The target is a DUF2007 domain-containing protein from a candidate division WOR-3 bacterium.

Target sequence: MALKVLYKPKSEIEAITIQSFLESIGIKAFIRSYDLPYFDGIAKMMKAHWGEILVAEEDFEKANEFLKEFLSEKND

Starting nanobody, numbered sequentially: QVQLQESGGGLVQPGGSLRLSCAASGLTSSTVAIGWFRQAPGKEREFVAMILRRSGGTDYADSVKGRFTISRDNGKNTVYLQMDSLKPEDTAVYYCAATRPFRDSYGNLLFYISWGQGTQVTVSS

Computed backbone of the complex, before any changes:
């Protein structure tokens, strides 16, 4: 099955947390870290994203639905 | 503190039905989902069904799709699992679970799951 990029975490910790959440509801998630090109030296120092979280194409819609609510801000 | 109390378990013959209830108290607005997991003897706890608190969106394990239905009351304090067409393979302790994301003092995104005590479901063969 083809994999789709679900989300681009800003840190390794965020990536692992999201992977753990998705796997807790039965969705396999894969993590890939970025290695930005040398030409973009200033951007390398201030990377916008750490990498990618990928899921199988058939899981994408459900994973996205649950992840959106998992990431939404709440006042407690 | 989040407290989750399951009820509705019991003994049923194959093909029968049961409805589990999970009464929740102490939920915060940051609780994102409430659902069900199960654990058969000698096996790891596995996901069964989950419902999002905000949207009401649901997800099910493949092994129960079409047979189990998760729902909630209007107050969102009680979550139900309607189990139809029960099979011996469904025999397990069923646990209610609530998922809460949070950020630690360093800003890292984390989450934890609160668990109930469990209710036994036995489908006799």
């Amino acid at each position: 099955m083809a994999l789709k990029v679900l989300y681009k975490p800003k840190s390794e910790i965020e990536a692992i947390t999201i992977q753990s959440f998705l796997e807790s509801i039965g969705i396999k998630a894969f993590i890939r870290s970025y290695d930005l090109p040398y030409f973009d030296g200033i951007a390398k120092m201030m990377k916008a994203h750490w990498g990618e979280i990928l899921v199988a194409e058939e899981d994408f819609e459900k994973a996205n639905e649950f992840l959106k609510e998992f990431l939404s801000e709440k006042n407690d | 503190q989040v407290q989750l109390q399951e009820s509705g378990g019991g003994l049923v013959q194959p093909g029968g039905s049961l409805r589990l209830s999970c009464a929740a108290s102490g939920l915060t607005s940051s609780t994102v989902a409430i659902g069900w997991f199960r654990q058969a003897p000698g096996k790891e706890r596995e996901f069964v069904a989950m419902i999002l608190r905000r949207s009401g969106g649901t997800d099910y394990a493949d092994s129960v799709k079409g047979r189990f239905t998760i729902s909630r009351d209007n107050g969102k304090n009680t979550v139900y699992l309607q189990m139809d067409s029960l099979k011996p393979e469904d025999t397990a302790v069923y646990y209610c679970a609530a998922t809460r994301p949070f950020r630690d003092s360093y800003g890292n995104l984390l989450f934890y799951i609160s668990w109930g005590q469990g209710t036994q479901v036995t489908v006799s063969s």

All structures and binding outcomes here come from computational prediction, and none from experiment.

The first candidate makes L52M in the nanobody's CDR2, where leucine rests against the target's Glu65, Phe66 and Glu69. It is predicted to bind more tightly and becomes the reference, the best design so far. Methionine keeps Phe66 and Glu69 but leaves Glu65, while the binder's Asp59 gains a salt bridge to the target's Lys62. The flexible side chain may let the loop settle differently.

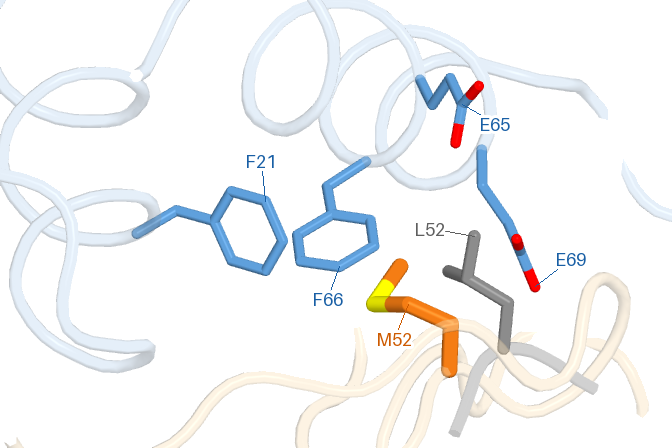
L52M beside the target's Glu65, Phe66 and Glu69, with the old side chain gray, the new one orange and target residues blue. Each close-up shows one of several predicted models, with close polar atoms joined by dashes; the text counts only contacts that most of the models share.

The next candidate combines V32K and A33T in CDR1, the reversal M52L, and F111Y in CDR3. Val32 touches the target's Phe70, Ala33 has no steady partner, Met52 meets Phe66 and Glu69, and Phe111 lies against Thr17, Ser20, Phe21 and Phe70. The modelled interaction gets stronger, and all four substitutions enter the reference. Lys32 adds hydrogen bonds to the target's Ser72, Thr33 reaches Phe21, Leu52 regains Glu65, and Tyr111 adds hydrogen bonds to Ser20 and the Phe21 backbone. Polar anchors around a hydrophobic patch plausibly help, though no single substitution can be credited.

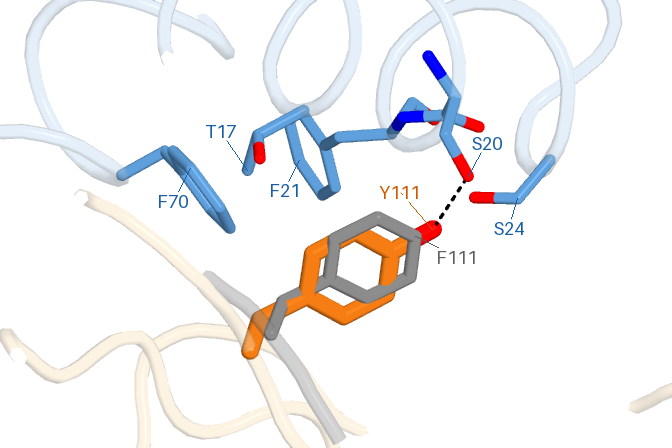
F111Y among the target's Thr17, Ser20, Phe21 and Phe70.

R53T and R54D in CDR2 are tried with L109N and Y111H in CDR3. Both arginines hydrogen-bond through their backbones to the target's Glu69, Leu109 covers Glu14, Thr17 and Ile18, and Tyr111 holds the site around Ser20. This candidate is expected to be a much weaker binder and is dropped. It cannot be placed reliably on the target. Lost hydrophobic surface or a new negative charge near Glu69 could be responsible.

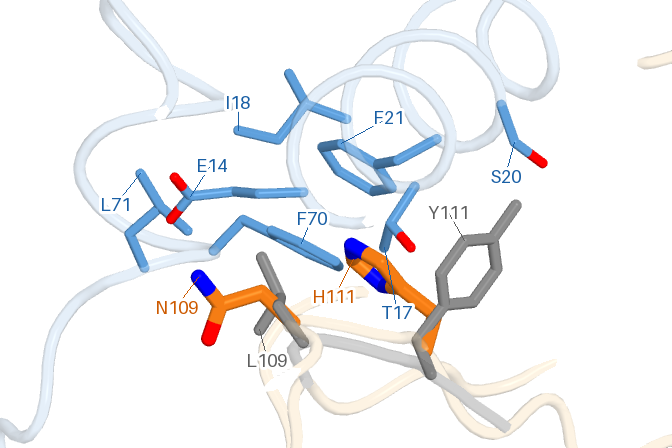
Y111H and L109N overlaid on the reference pose, near the target's Thr17, Ile18, Ser20 and Phe21.

Y111L alone replaces the ring that contacts the target's Thr17, Ser20, Phe21 and Phe70. It is predicted to diminish binding sharply, so tyrosine stays. Leucine still touches the latter three but loses Thr17 and the hydrogen bonds, suggesting that hydrophobicity alone is insufficient here.

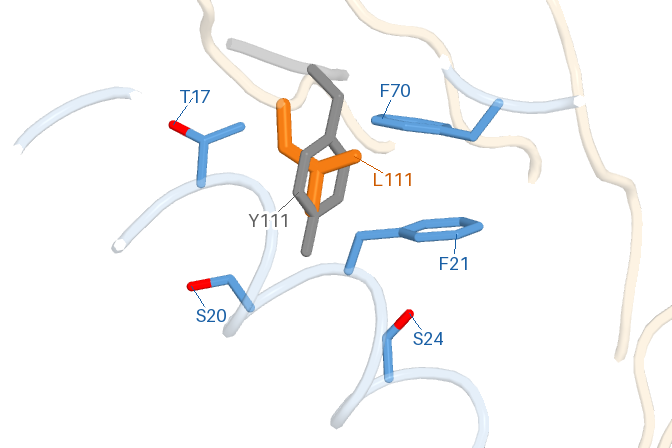
Y111L with the target's Thr17, Ser20, Phe21 and Phe70.

In CDR2, D59R reverses the charge of a residue lying against the target's Lys62 and Phe66. The substitution is predicted to be beneficial and joins the reference. Arginine keeps both contacts, reaches Ile27 and hydrogen-bonds to the backbone of Ile25 and Gly26. Carbonyls exposed at the end of a helix are good partners for arginine, which probably outweighs having a positive charge near Lys62.

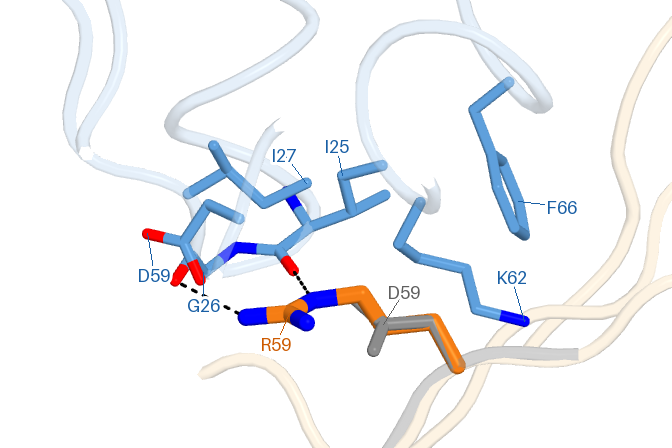
D59R with the target's Ile25, Gly26, Ile27, Lys62 and Phe66.

Another candidate carries R54Y, G57Y, R59Y and Y111F. Arg54 contacts the target's Glu69 and Asp76, Gly57 grazes Glu65 and Phe66, Arg59 holds the helix end, and Tyr111 bonds to Ser20. It is predicted to bind more weakly, leaving the reference unchanged. Tyr54 loses Asp76, Tyr57 meets Lys62 and Glu65, and Tyr59 trades the Ile25 and Gly26 hydrogen bonds for others to the Lys62 and Phe66 backbone. Phe111 loses Ser20. The added aromatic packing apparently fails to repay these losses, whose individual costs are unknown.

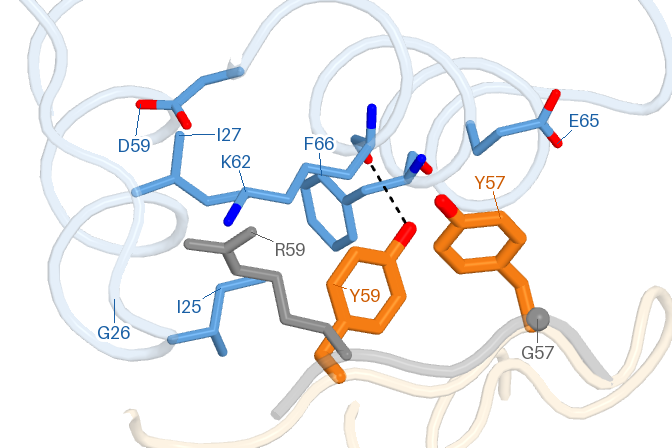
R59Y and G57Y near the target's Ile25, Lys62, Glu65 and Phe66.

M50I alters a CDR2 residue nestled against the target's Ile25 and Phe66. It is predicted to be neutral, and methionine is retained. Isoleucine touches the same pair, so either hydrophobic shape seems adequate.

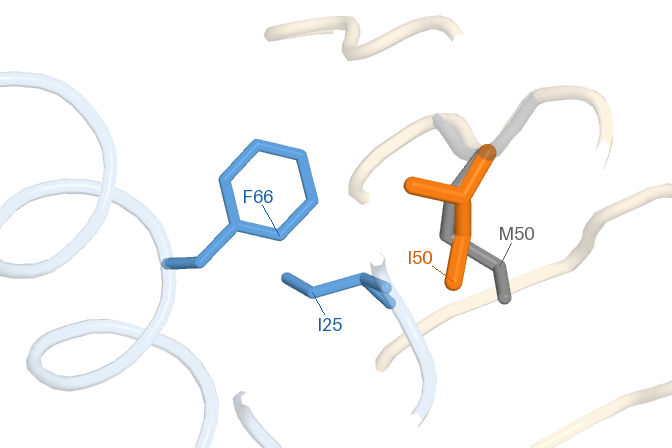
M50I beside the target's Ile25 and Phe66.

L109Y puts a ring where leucine covers the target's Glu14, Thr17 and Ile18. The modelled interaction gets far weaker, and the substitution is discarded. Tyrosine reaches Leu71 and hydrogen-bonds to Glu73, but no longer packs against Thr17 or Ile18, and the binder's Arg103 loses its salt bridge to Glu14. The ring is probably too bulky for leucine's niche, despite the new hydrogen bonds.

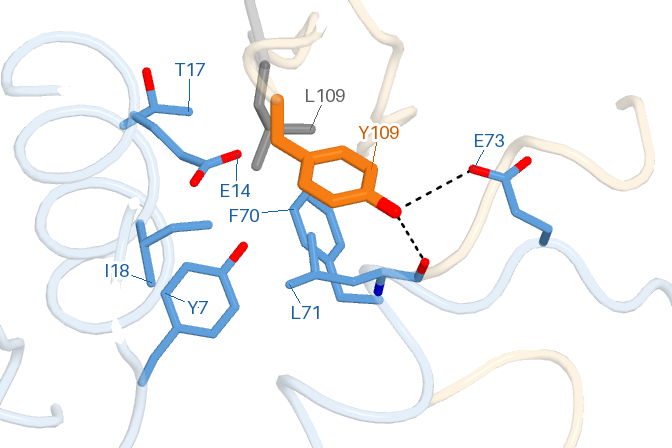
L109Y among the target's Glu14, Thr17, Ile18, Leu71 and Glu73.

S29L, T58D, N108G and L109P together span all three CDRs. Ser29 brushes the target's Asn75, the Thr58 backbone bonds to Lys62, Asn108 touches Ile13, and Leu109 has both packing contacts and a backbone hydrogen bond to Thr17. The set is predicted to be strongly deleterious and is not kept. The nanobody docks differently, with Leu29 and Asp58 lacking steady partners and Gly108 and Pro109 only skimming the region around the target's Arg32. Proline has no backbone NH to donate, which may contribute.

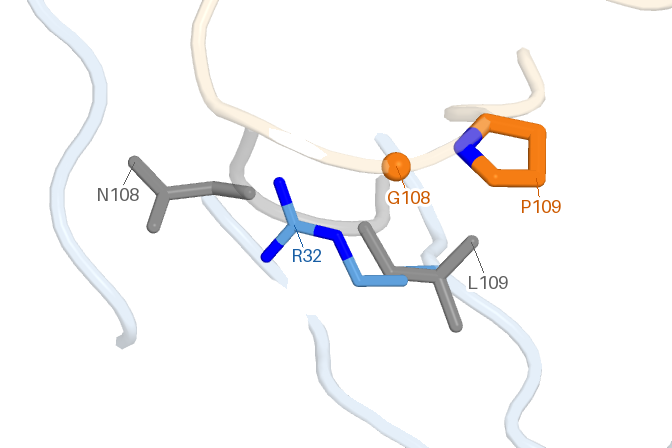
L109P and N108G near the target's Arg32, with the reference overlaid on the candidate's pose.

L110T changes a CDR3 residue in only glancing contact with the target's Ile13 and Thr17. Predicted binding is essentially unchanged, and the reference keeps leucine. Threonine just brushes Thr17, consistent with a peripheral position.

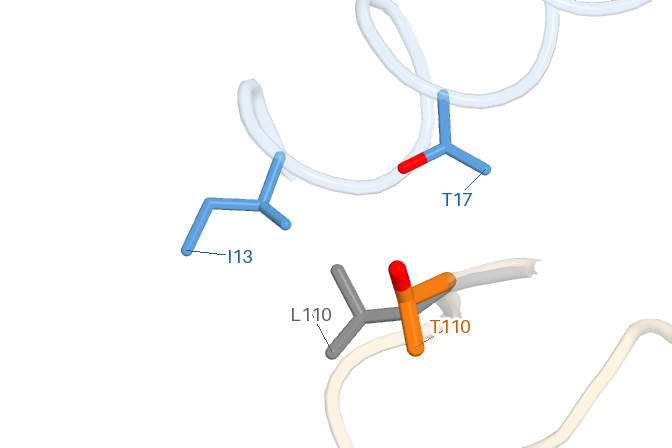
L110T near the target's Ile13 and Thr17.

T33V, R53H, R54M and R103K come next. Thr33 touches the target's Phe21 and Phe66, Arg53 and Arg54 engage Glu69, and Arg103 pairs with Glu14. This candidate is predicted to bind much more weakly and is set aside. The pose shifts, and none of the four new residues finds a steady contact. Replacing three arginines may weaken attraction to the target's acidic residues, but the causes cannot be separated.

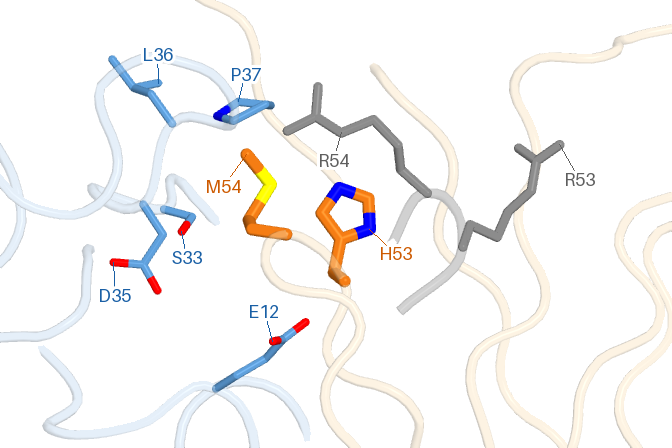
R54M and R53H near the target's Glu12, Asp35, Leu36 and Pro37, with the reference overlaid on the candidate's pose.

P101L replaces the CDR3 proline resting on the target's Phe70. A much weaker binder is expected, so proline remains. Leucine keeps Phe70 and adds Leu71, yet the binder's Tyr111 loses its hydrogen bonds to Ser20. Proline's rigidity likely holds the loop in a shape that positions the tyrosine.

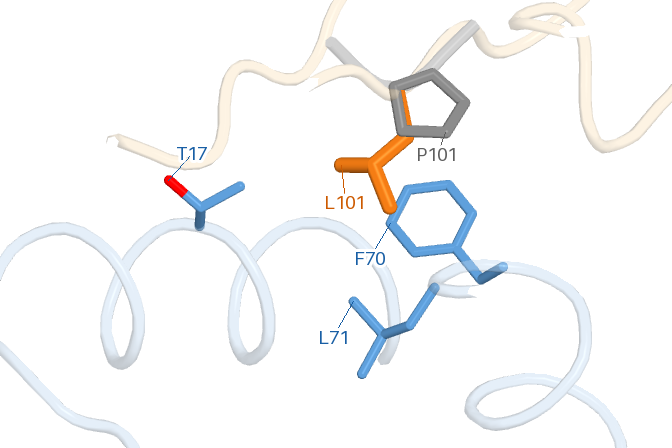
P101L with the target's Thr17, Phe70 and Leu71.

L52N swaps the leucine against the target's Glu65, Phe66 and Glu69 for a polar residue of similar size. It is predicted to diminish binding greatly and is not adopted. No reliable binding pose emerges. Since leucine and methionine are both accommodated, covering Phe66 probably calls for a nonpolar side chain.

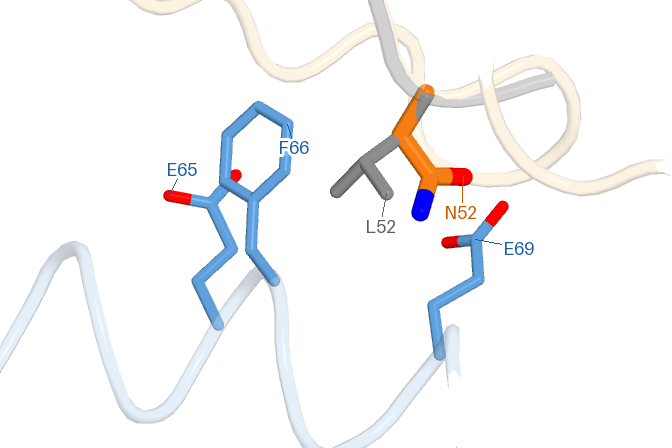
L52N overlaid on the reference pose, beside the target's Glu65, Phe66 and Glu69.

Y111K exchanges the tyrosine spanning the target's Thr17, Ser20, Phe21 and Phe70 for a charged chain. The predicted effect is neutral, and the reference stands. Lysine keeps all four contacts and a hydrogen bond to Ser20. Its long hydrocarbon stem and terminal amine appear to stand in for the ring and hydroxyl.

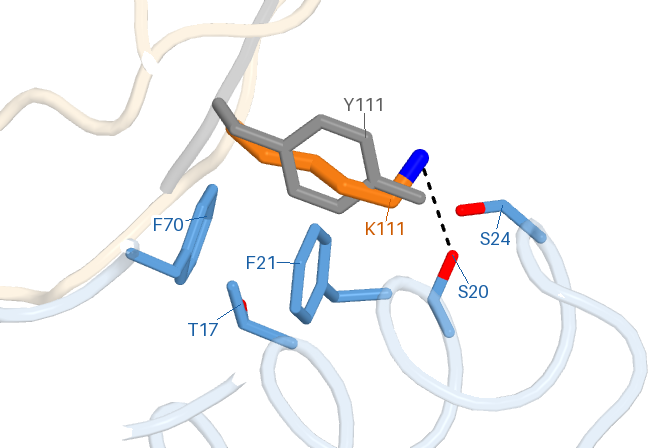
Y111K among the target's Thr17, Ser20, Phe21 and Phe70.

Y111I places a branched hydrocarbon at the same site, where tyrosine bonds to the target's Ser20. The modelled interaction gets weaker, and tyrosine again stays. Isoleucine touches Thr17, Phe21 and Phe70 but loses Ser20 entirely. Like leucine, it lacks a hydrogen-bond donor, and its smaller penalty may reflect keeping Thr17.

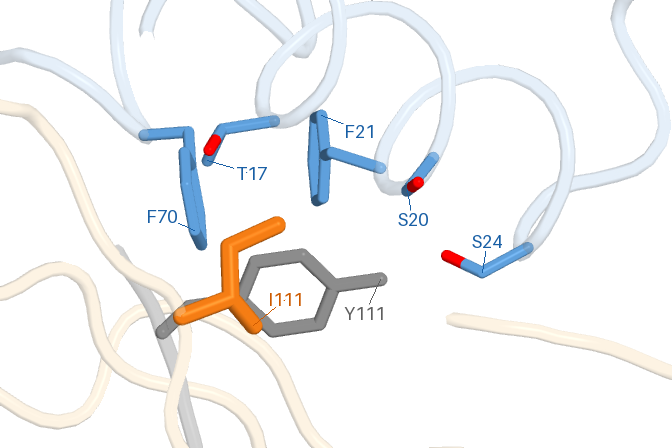
Y111I beside the target's Thr17, Ser20, Phe21 and Phe70.

Y111W enlarges the ring lying between the target's Ser20 and Phe70. It is expected to bind about as tightly as the reference and does not replace it. Tryptophan preserves the packing and a hydrogen bond to Ser20, and also reaches Ser24. This supports the inference that packing plus a donor matters more here than a particular ring.

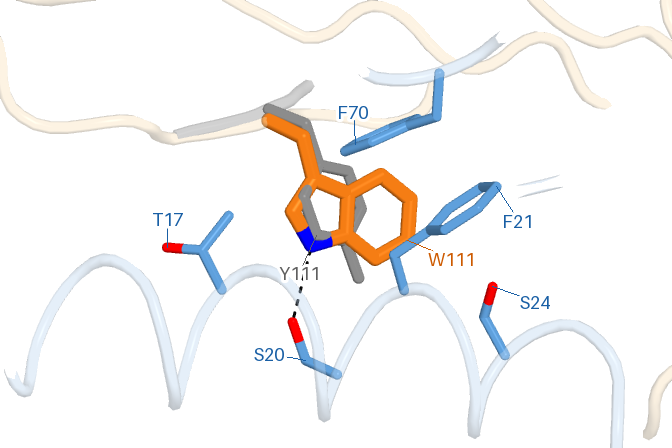
Y111W with the target's Thr17, Ser20, Phe21, Ser24 and Phe70.

The best design overall is the reference established by D59R. It differs from the start by V32K, A33T, D59R and F111Y, and is predicted to bind far more tightly, with a confidently modelled interface.

Final sequence: QVQLQESGGGLVQPGGSLRLSCAASGLTSSTKTIGWFRQAPGKEREFVAMILRRSGGTRYADSVKGRFTISRDNGKNTVYLQMDSLKPEDTAVYYCAATRPFRDSYGNLLYYISWGQGTQVTVSS

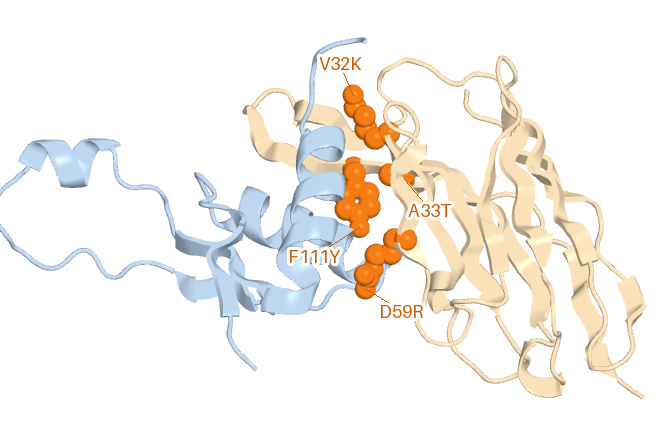
The final complex, with the target pale blue, the nanobody pale orange and side chains that differ from the start as orange spheres.

On this target, the predictions favor covering the hydrophobic helical face formed by Phe21, Ile25, Phe66 and Phe70 while hydrogen-bonding around its rim. On the binder, that means leucine or methionine at 52, methionine or isoleucine at 50, proline at 101, and leucine at 109 against the target's Thr17 and Ile18. Position 111 fares best with tyrosine, tryptophan or lysine, which can both pack and donate a hydrogen bond to the target's Ser20. Arginine at 59 suits the exposed backbone of the target's Ile25 and Gly26.

The favored design also has Lys32 bonding to the target's Ser72, Thr33 against Phe21, the CDR2 backbone holding Glu69, and Arg103 paired with Glu14, although these positions were never changed singly. Position 110 has some latitude. The predictions argue against asparagine at 52, leucine at 101, tyrosine at 109 and purely aliphatic side chains at 111, and more generally against gaining new contacts at the expense of these anchors.